The surface this binder covers combines a short helix with several neighboring loops, and it offers a mix of greasy side chains, polar groups and exposed backbone. It belongs to a BD-FAE-like domain-containing protein from Sphingobacteriia.

Target sequence: MNKLKSVLSGLLFIFIISAGCKKAPDQPEEAAQSSQDLLNVSYGSHVRNSLDIYLPERRDATTAVILLVHGGSWLGGDKSAFTDLAKYWRDKGYAAVTMNYRLTNTPENNIHPAQVNDIAKAIGFIGSKAAEWKISSDKFALQGVSAGGHLVLLYTYKYDTSNKVKTVISMAGPTDFTPTSGLNPNQAQLVQLLIGTSYLTNPSAYAEASPISHVTANSKPTLLFHGKLDVIVPYQQSVDLKNRLTQFSTIHKLVSYEDTGHEVINANYMASFLAECDNWFKLNLK

Starting binder, a 65-residue minibinder: MKKLTFEEFKRLVKEYGGIDEDDPELEEFAKIIYDVFKDRYNSADTEEEQEEVLLNMMYIVLYDS

The two are predicted to dock like this:
């Protein structure tokens, strides 16, 4: 009874920082020097195949892309959850993208791998626009939270066949869907909705959908954030992936928060979280 | 033990999250989560188990939406 009334508040994000556009001299490239926000751009045929892109000022073909993937248990969520973080990355000189993806438990039954295929579709579409937008076509970082953290890890380790992703950040993303992973029955039901069958019927499908199963010596640099009090995605999920990455000598870091849950960060951690991500991208995305 | 209706679940999510105003996107996600988990809630063997299911449902709506 009392525990039901003690749930902590939602995600904390730093206030939007406004960046002014600087005028360049009157030269042919000046049209691409101003920042530009393009909202609700279609990247495929599904209504959920929609992205927002925040193009930085003073950009060119070396401008890296950060693709932000929302949570929502693969059942919900929207790209608007990442608007503030995307604007922060744009102001740091990155082309920042927020995307929607097809959801499970709909009449269309968009089970795995629909979501990672949508990530592939978004990356391909952005690549086709790279010359027009004056950004890189092949220098991507993926950053995701919860279900989106799962998707970006899985895409980076298994589905990035074009080798365009250089690094990945997961915030409270699940990594292991097998029965020994510590997911509770409610989380197991969500995973079954994603996969479309039970573990007993198809255990290899669960391993295939688990990012931890796809770690190799070629896996990209991986930054993990997790609150130790997370009762939705157990902290051990990130510890297990960290240990696997260590076994393969993959560049990685796990940043742990002693006193947060699934919200991952609170106001006390926001500045250090942003600094950690910024330093990570400087090292691994450029 | 009591069955959980969507209207009661919606009220509990708003109360627990400290949400006073209508939020159509939150309500839409709450309906999805309710429909996924209502049978597990209603068929739980103990009141403690029901509370655990409900807490998890509300956490998902509030923190994973």
């Amino acid at each position: 009874m009392n525990k039901l009334k003690s749930v902590l508040s939602g995600l904390l994000f730093i206030f939007i920082i406004s960046a002014g556009c600087k005028k360049a001299p009157d030269q042919p490239e000046e049209a691409a020097q101003s920042s530009q926000d393009l909202l609700n751009v279609s990247y495929g045929s599904h209504v959920r195949n929609s992205l927002d892109i925040y193009l930085p000022e003073r950009r060119d073909a070396t401008t890296a892309v950060i693709l932000l993937v929302h949570g929502g248990s693969w059942l919900g969520g929207d790209k608007s959850a990442f608007t503030d973080l995307a604007k922060y990355w744009r102001d740091k000189g990155y082309a920042a993208v927020t995307m929607n993806y097809r959801l499970t438990n709909t009449p269309e039954n968009n089970i795995h791998p629909a979501q990672v295929n949508d990530i592939a579709k978004a990356i391909g579409f952005i690549g086709s626009k790279a010359a027009e937008w004056k950004i890189s076509s092949d220098k991507f970082a993926l950053q995701g939270v919860s279900a989106g953290g799962h998707l970006v890890l899985l895409y980076t380790y298994k589905y990035d066949t074009s080798n365009k992703v250089k690094t990945v950040i997961s915030m409270a993303g699940p990594t292991d869907f097998t029965p020994t992973s510590g997911l509770n029955p409610n989380q197991a039901q969500l995973v079954q909705l994603l996969i479309g069958t039970s573990y007993l019927t198809n255990p290899s499908a669960y391993a295939e959908a688990s990012p931890i199963s796809h770690v190799t010596a070629n896996s990209k640099p991986t930054l993990l954030f997790h609150g130790k009090l997370d009762v939705i995605v157990p902290y051990q999920q990130s510890v297990d992936l960290k240990n696997r990455l260590t076994q393969f000598s993959t560049i990685h870091k796990l940043v742990s928060y002693e006193d947060t849950g699934h919200e991952v960060i609170n106001a006390n951690y926001m500045a250090s979280f942003l600094a950690e991500c910024d330093n990570w991208f400087k090292l691994n995305l450029k | 033990m009591k069955k959980l209706t969507f209207e009661e679940f919606k009220r509990l999510v708003k109360e627990y999250g400290g949400i006073d105003e209508d939020d159509p996107e939150l309500e839409e996600f709450a309906k999805i989560i309710y429909d996924v988990f209502k049978d597990r809630y209603n068929s739980a063997d103990t009141e403690e188990e029901q509370e655990e299911v409900l807490l998890n449902m509300m956490y998902i709506v509030l923190y994973d939406s």

The starting binder's second helix lay against the target's Leu75 and the helical stretch from Pro185 to Leu193. Its third helix reached the target's Asn186, Val231 and Ile232, and its tail met the loops around Ser73. Every structure and outcome here is a model's prediction, with no experimental test behind it. All swaps were made in the binder.

## Trial 1: F29M and V36E

Seemingly, the F29M/V36E variant had lower predicted affinity than the starting design. It had no reliable pose, so its contacts were unknown. Phe29 had rested on the target's Gly72, Leu75 and Gly76, and Val36 on its Gln189 and Leu193. Losing a flat ring or putting a charge beside leucine could each have been costly.

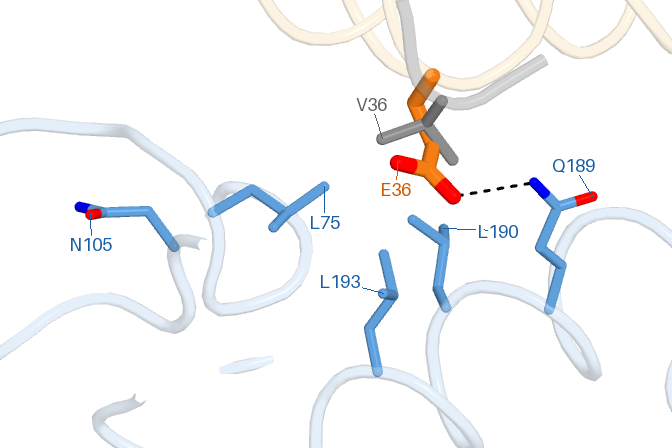
V36E near the target's Gln189, Leu190 and Leu193, with the old side chain gray, the new one orange and target residues blue. Throughout, dashed lines are the polar contacts of just the one model drawn; the text counts only contacts that most of the models share.

## Trial 2: N56Q and Y63L

From what the model said, N56Q with Y63L likely left binding about the same. Asn56 had hydrogen-bonded to the target's Asn186; the longer glutamine still touched it but bonded to Asn184 and the Val231 backbone. Position 63 traded the target's Val7 and Leu8 for His262. These exchanges may have balanced out, and neither swap was kept.

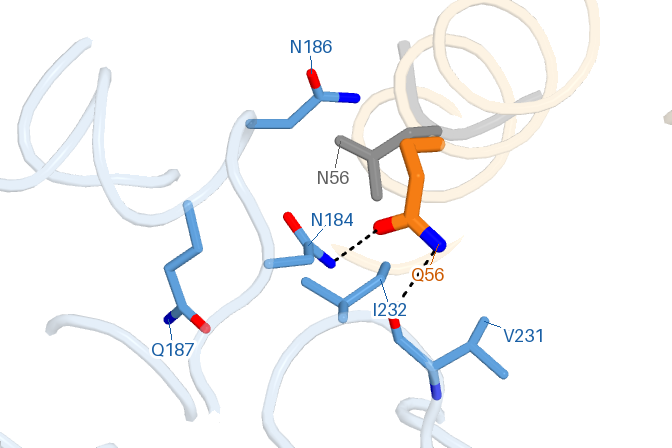
N56Q among the target's Asn184, Asn186 and Val231.

## Trial 3: Y59D and D64W

Modeled together, Y59D and D64W appeared to impair binding. No dependable pose emerged. Tyr59 had covered the target's Val231 and Ile232, a greasy patch ill suited to aspartate. Asp64 had hydrogen-bonded to the target's Ser73, Ser146 and nearby backbone, a network that bulky tryptophan probably could not reproduce.

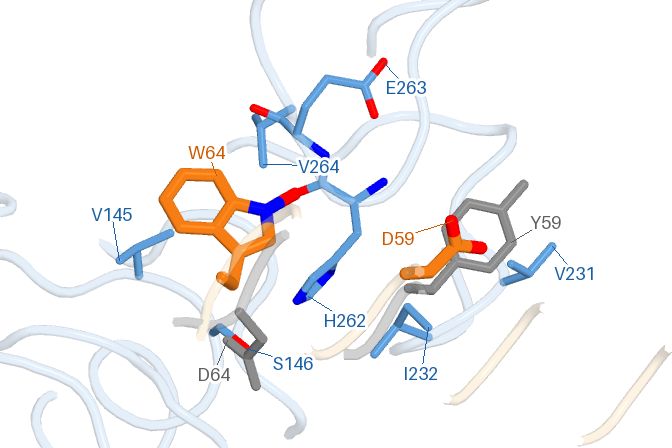
D64W and Y59D near the target's Ser146, Val231, Ile232 and His262.

## Trial 4: I32L and F37L

Predicted affinity was much higher with I32L and F37L, and this became the best design so far. Leu32 stayed on the target's Leu75, while Leu37 kept Asn186 and Gln189 but gave up Leu190.

The binder also shifted. Its Ile33 replaced Phe29 on the target's Leu75, Val36 reached Leu190, and the Val53 backbone bonded to Asn186, though Asp64 lost some contact with Gly72. The leucines may have let the helices settle better, but neither could be credited alone.

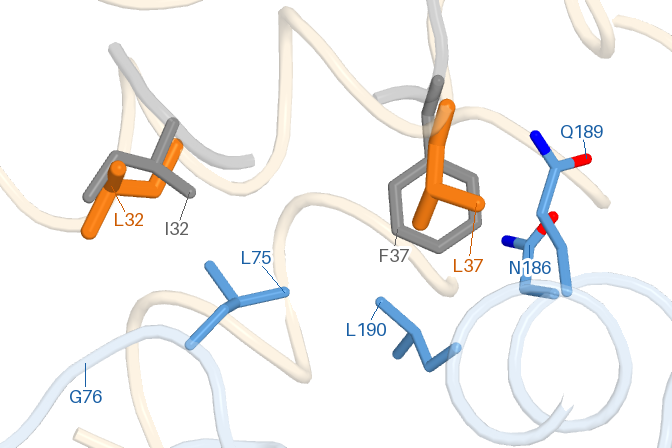
F37L and I32L with the target's Leu75, Asn186, Gln189 and Leu190.

## Trial 5: E28K and V53A

According to the model, adding E28K and V53A likely enhanced binding, so both were carried forward. Position 28 had no lasting target contact either way. Ala53 kept the backbone bond to the target's Asn186, and the binder's Leu37 gained contact with Leu190. A smaller side chain may have eased the approach, although the charge reversal could also have mattered.

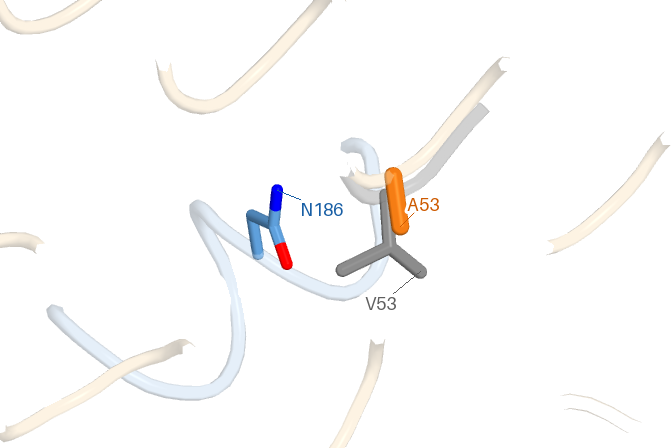
V53A beside the target's Asn186.

## Trial 6: E25N, L37S and Y59I

The model's next case was E25N, L37S and Y59I, which appeared to impair binding severely. Ser37 only grazed the target's Asn186 and Gln189, where leucine had packed. Ile59 retained the target's Ile232 but lost Val231, along with tyrosine's hydrogen bonds to Glu263 and the His262 backbone. Position 25 stayed out of contact.

The binder's Arg40, Ala53 and Asn56 all lost interactions with Asn186, suggesting that the smaller side chains left this region poorly supported.

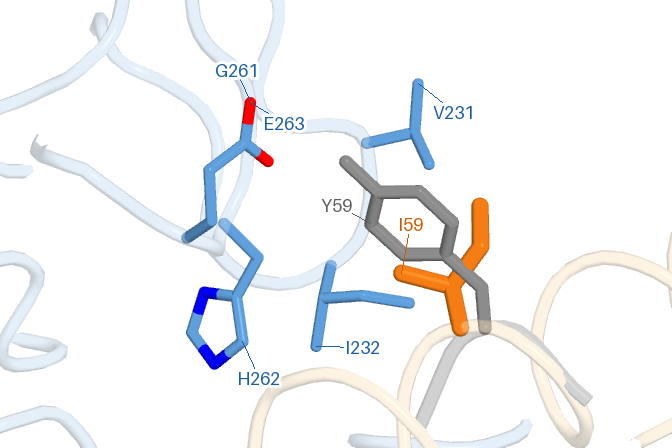
Y59I near the target's Val231, Ile232, His262 and Glu263.

## Trial 7: L37Y, L62K and D64P

The L37Y/L62K/D64P variant's predicted affinity fell far below that of the best design so far. The model could not place it with confidence. Tyrosine may have crowded the target's Asn186 and Gln189. Proline has neither a backbone NH nor a carboxylate, so it could not have maintained Asp64's bonds to the target's loops. Leu62 had made no steady target contact.

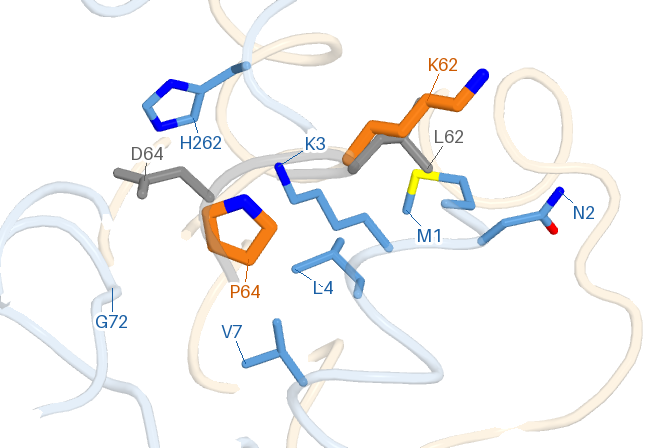
D64P and L62K with the target's Gly72, His262 and N-terminal residues.

## Trial 8: E52L and A53S

By the model's account, E52L with A53S likely diminished binding sharply. Again the pose was uncertain. Glu52 had hydrogen-bonded to the target's Asn184, which a leucine side chain cannot do. Serine could in principle have kept Ala53's backbone bond to Asn186, so the old contacts only partly explained so large a drop.

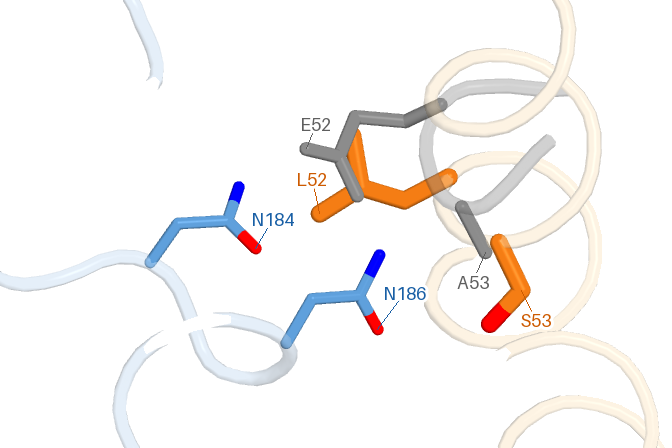
E52L and A53S laid onto the earlier design's pose, beside the target's Asn184 and Asn186.

## Trial 9: L32V, E52T and Y63T

When L32V, E52T and Y63T were modeled, they appeared to weaken binding. Val32 still touched the target's Leu75, and Thr63 its His262. The shorter Thr52 lost glutamate's bond to the target's Asn184, and the neighboring Ala53 lost its bond to Asn186. Those losses may have outweighed Asp64's renewed contacts with the target's Gly72.

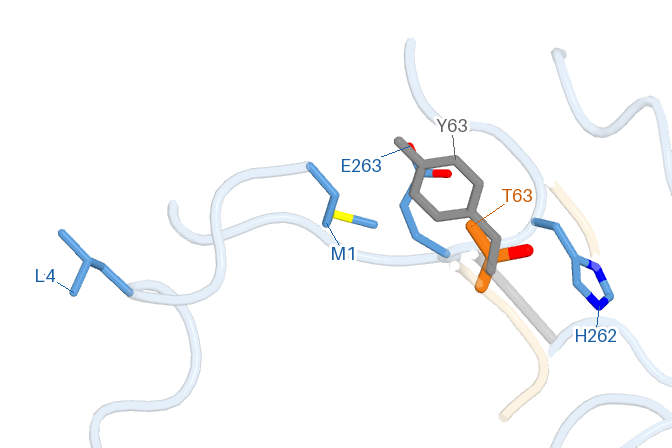
Y63T near the target's His262 and Glu263.

## Trial 10: A44L, M58A and S65H

Seemingly, A44L, M58A and S65H raised the predicted affinity, and all three joined the best design so far. None of these positions had steady target contact before or after, and the binder's Arg40 lost its packing against the target's Asn186. The contacts did not explain the gain.

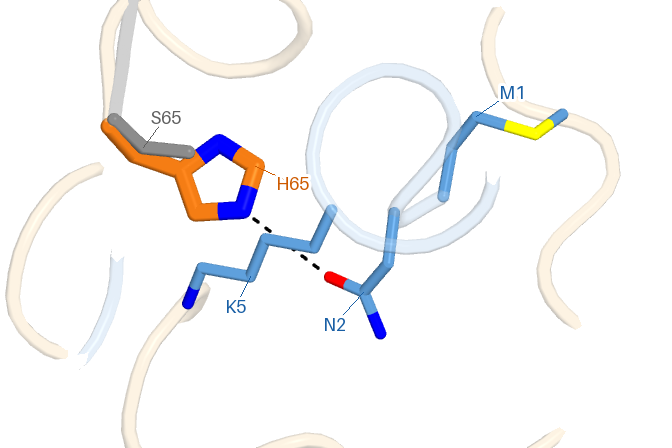
S65H with the target's Met1, Asn2 and Lys5.

## Trial 11: D23Y, F29Y and A53H

From what the model said, D23Y, F29Y and A53H likely diminished binding greatly. Tyr29 kept phenylalanine's packing and added a hydrogen bond to the target's Ser73. His53 bonded to the target's Asn186 through its side chain instead of its backbone, while Tyr23 made no lasting contact.

The binder's His65 gained a backbone bond to Gly71, but Arg40 lost its bond to Asn186 and Asp64 its backbone pairing with Gly72. The new bonds may have come at the expense of better ones.

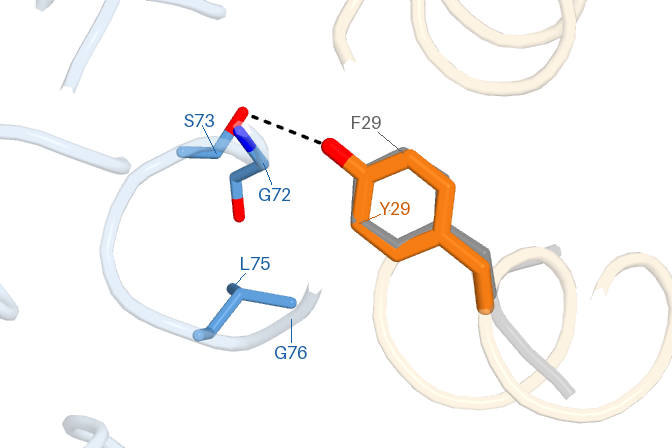
F29Y against the target's Gly72, Ser73, Leu75 and Gly76.

## Trial 12: L32F and A53Y

Here L32F and A53Y were modeled, and they appeared to impair binding heavily. Phe32 added the target's Gly76 to its Leu75 contact. Tyr53 kept the backbone bond, packed against the target's Pro185 and Asn186, and bonded to Gln189. Meanwhile the binder's Arg40 lost its hold on Pro185 and Asn186, and Leu37 came off Asn186. As with histidine, a large residue at 53 seemed to displace its neighbors.

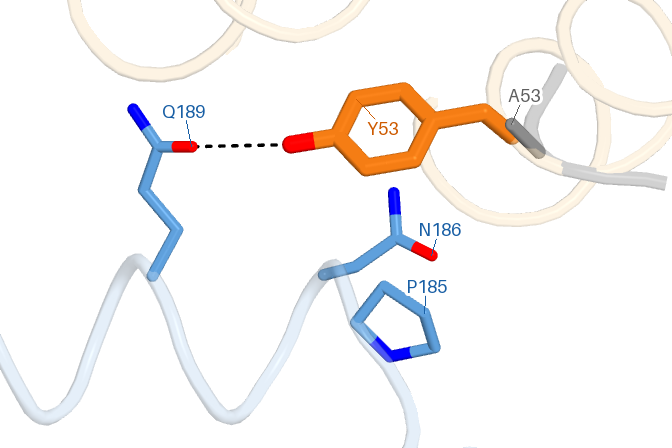
A53Y against the target's Pro185, Asn186 and Gln189.

## Trial 13: L37F and Y59D

Compared with the best design so far, the L37F/Y59D variant had much lower predicted affinity. Phe37 reached the target's Leu190, but the binder's Val36 lost that contact and Ala53 lost its bond to Asn186, undoing two gains from trial 4. Asp59 left the target's Val231 and put a charge against Ile232. Either swap could have driven the decline.

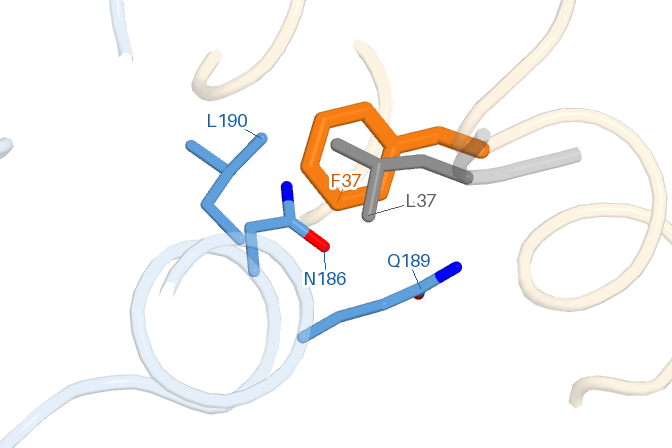
L37F beside the target's Asn186, Gln189 and Leu190.

## Trial 14: I19R, D64Q and H65N

The model indicated that I19R, D64Q and H65N likely reduced binding. Gln64 still bonded to the target's Ser73 and Ser146 and touched His262, but it lost aspartate's bonds to His262 and the Gly72 and Ser73 backbone. Arg19 had no steady contact, and Asn65 only brushed the target. The shorter, charged aspartate probably fitted this polar site better.

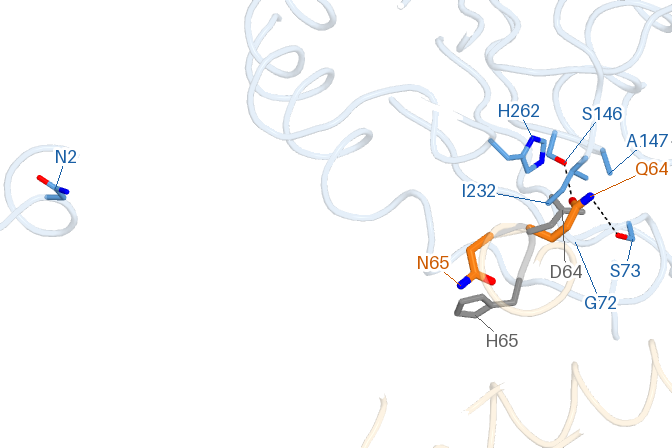
D64Q and H65N near the target's Gly72, Ser73, Ser146 and His262.

## The overall best design

The best design came from trial 10 and carried E28K, I32L, F37L, A44L, V53A, M58A and S65H. Its interface was confidently modeled, and its predicted binding was far better than at the start.

Final sequence: MKKLTFEEFKRLVKEYGGIDEDDPELEKFAKLIYDVLKDRYNSLDTEEEQEEALLNMAYIVLYDH

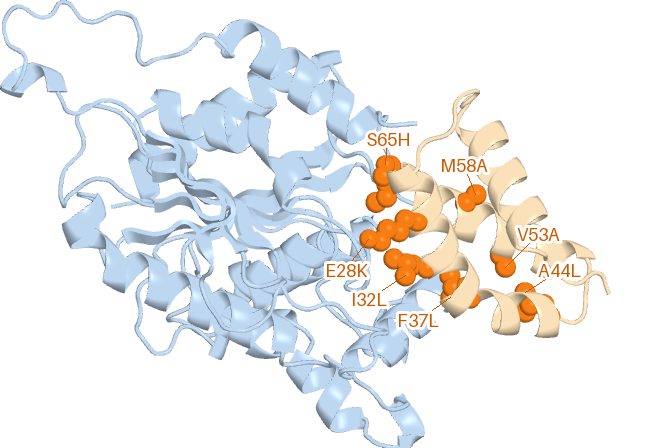
The final complex, with the target pale blue, the binder pale orange and side chains that differ from the start as orange spheres.

## What this target wants

The predictions favor hydrophobic binder residues over the target's greasy patches: Phe29, Leu32 and Ile33 on Leu75, Val36 on Leu190 and Leu193, and Tyr59 with Ile60 over Val231 and Ile232.

Around the target's Asn186, they favor a medium-sized leucine at binder position 37, a small alanine at 53, and hydrogen bonds from Arg40, Asn56 and the Ala53 backbone. A long polar residue such as Glu52 can reach the target's Asn184. In the tail, they favor Asp64, bonding to the target's Gly72, Ser73, Ser146 and His262.

Because swaps always came in groups, these preferences are inferences. The predictions argue against acidic residues at binder positions 36 and 59, serine or aromatic rings at 37, bulk at 53, replacing Asp64, and adding contacts that displace the bonds to the target's Asn186.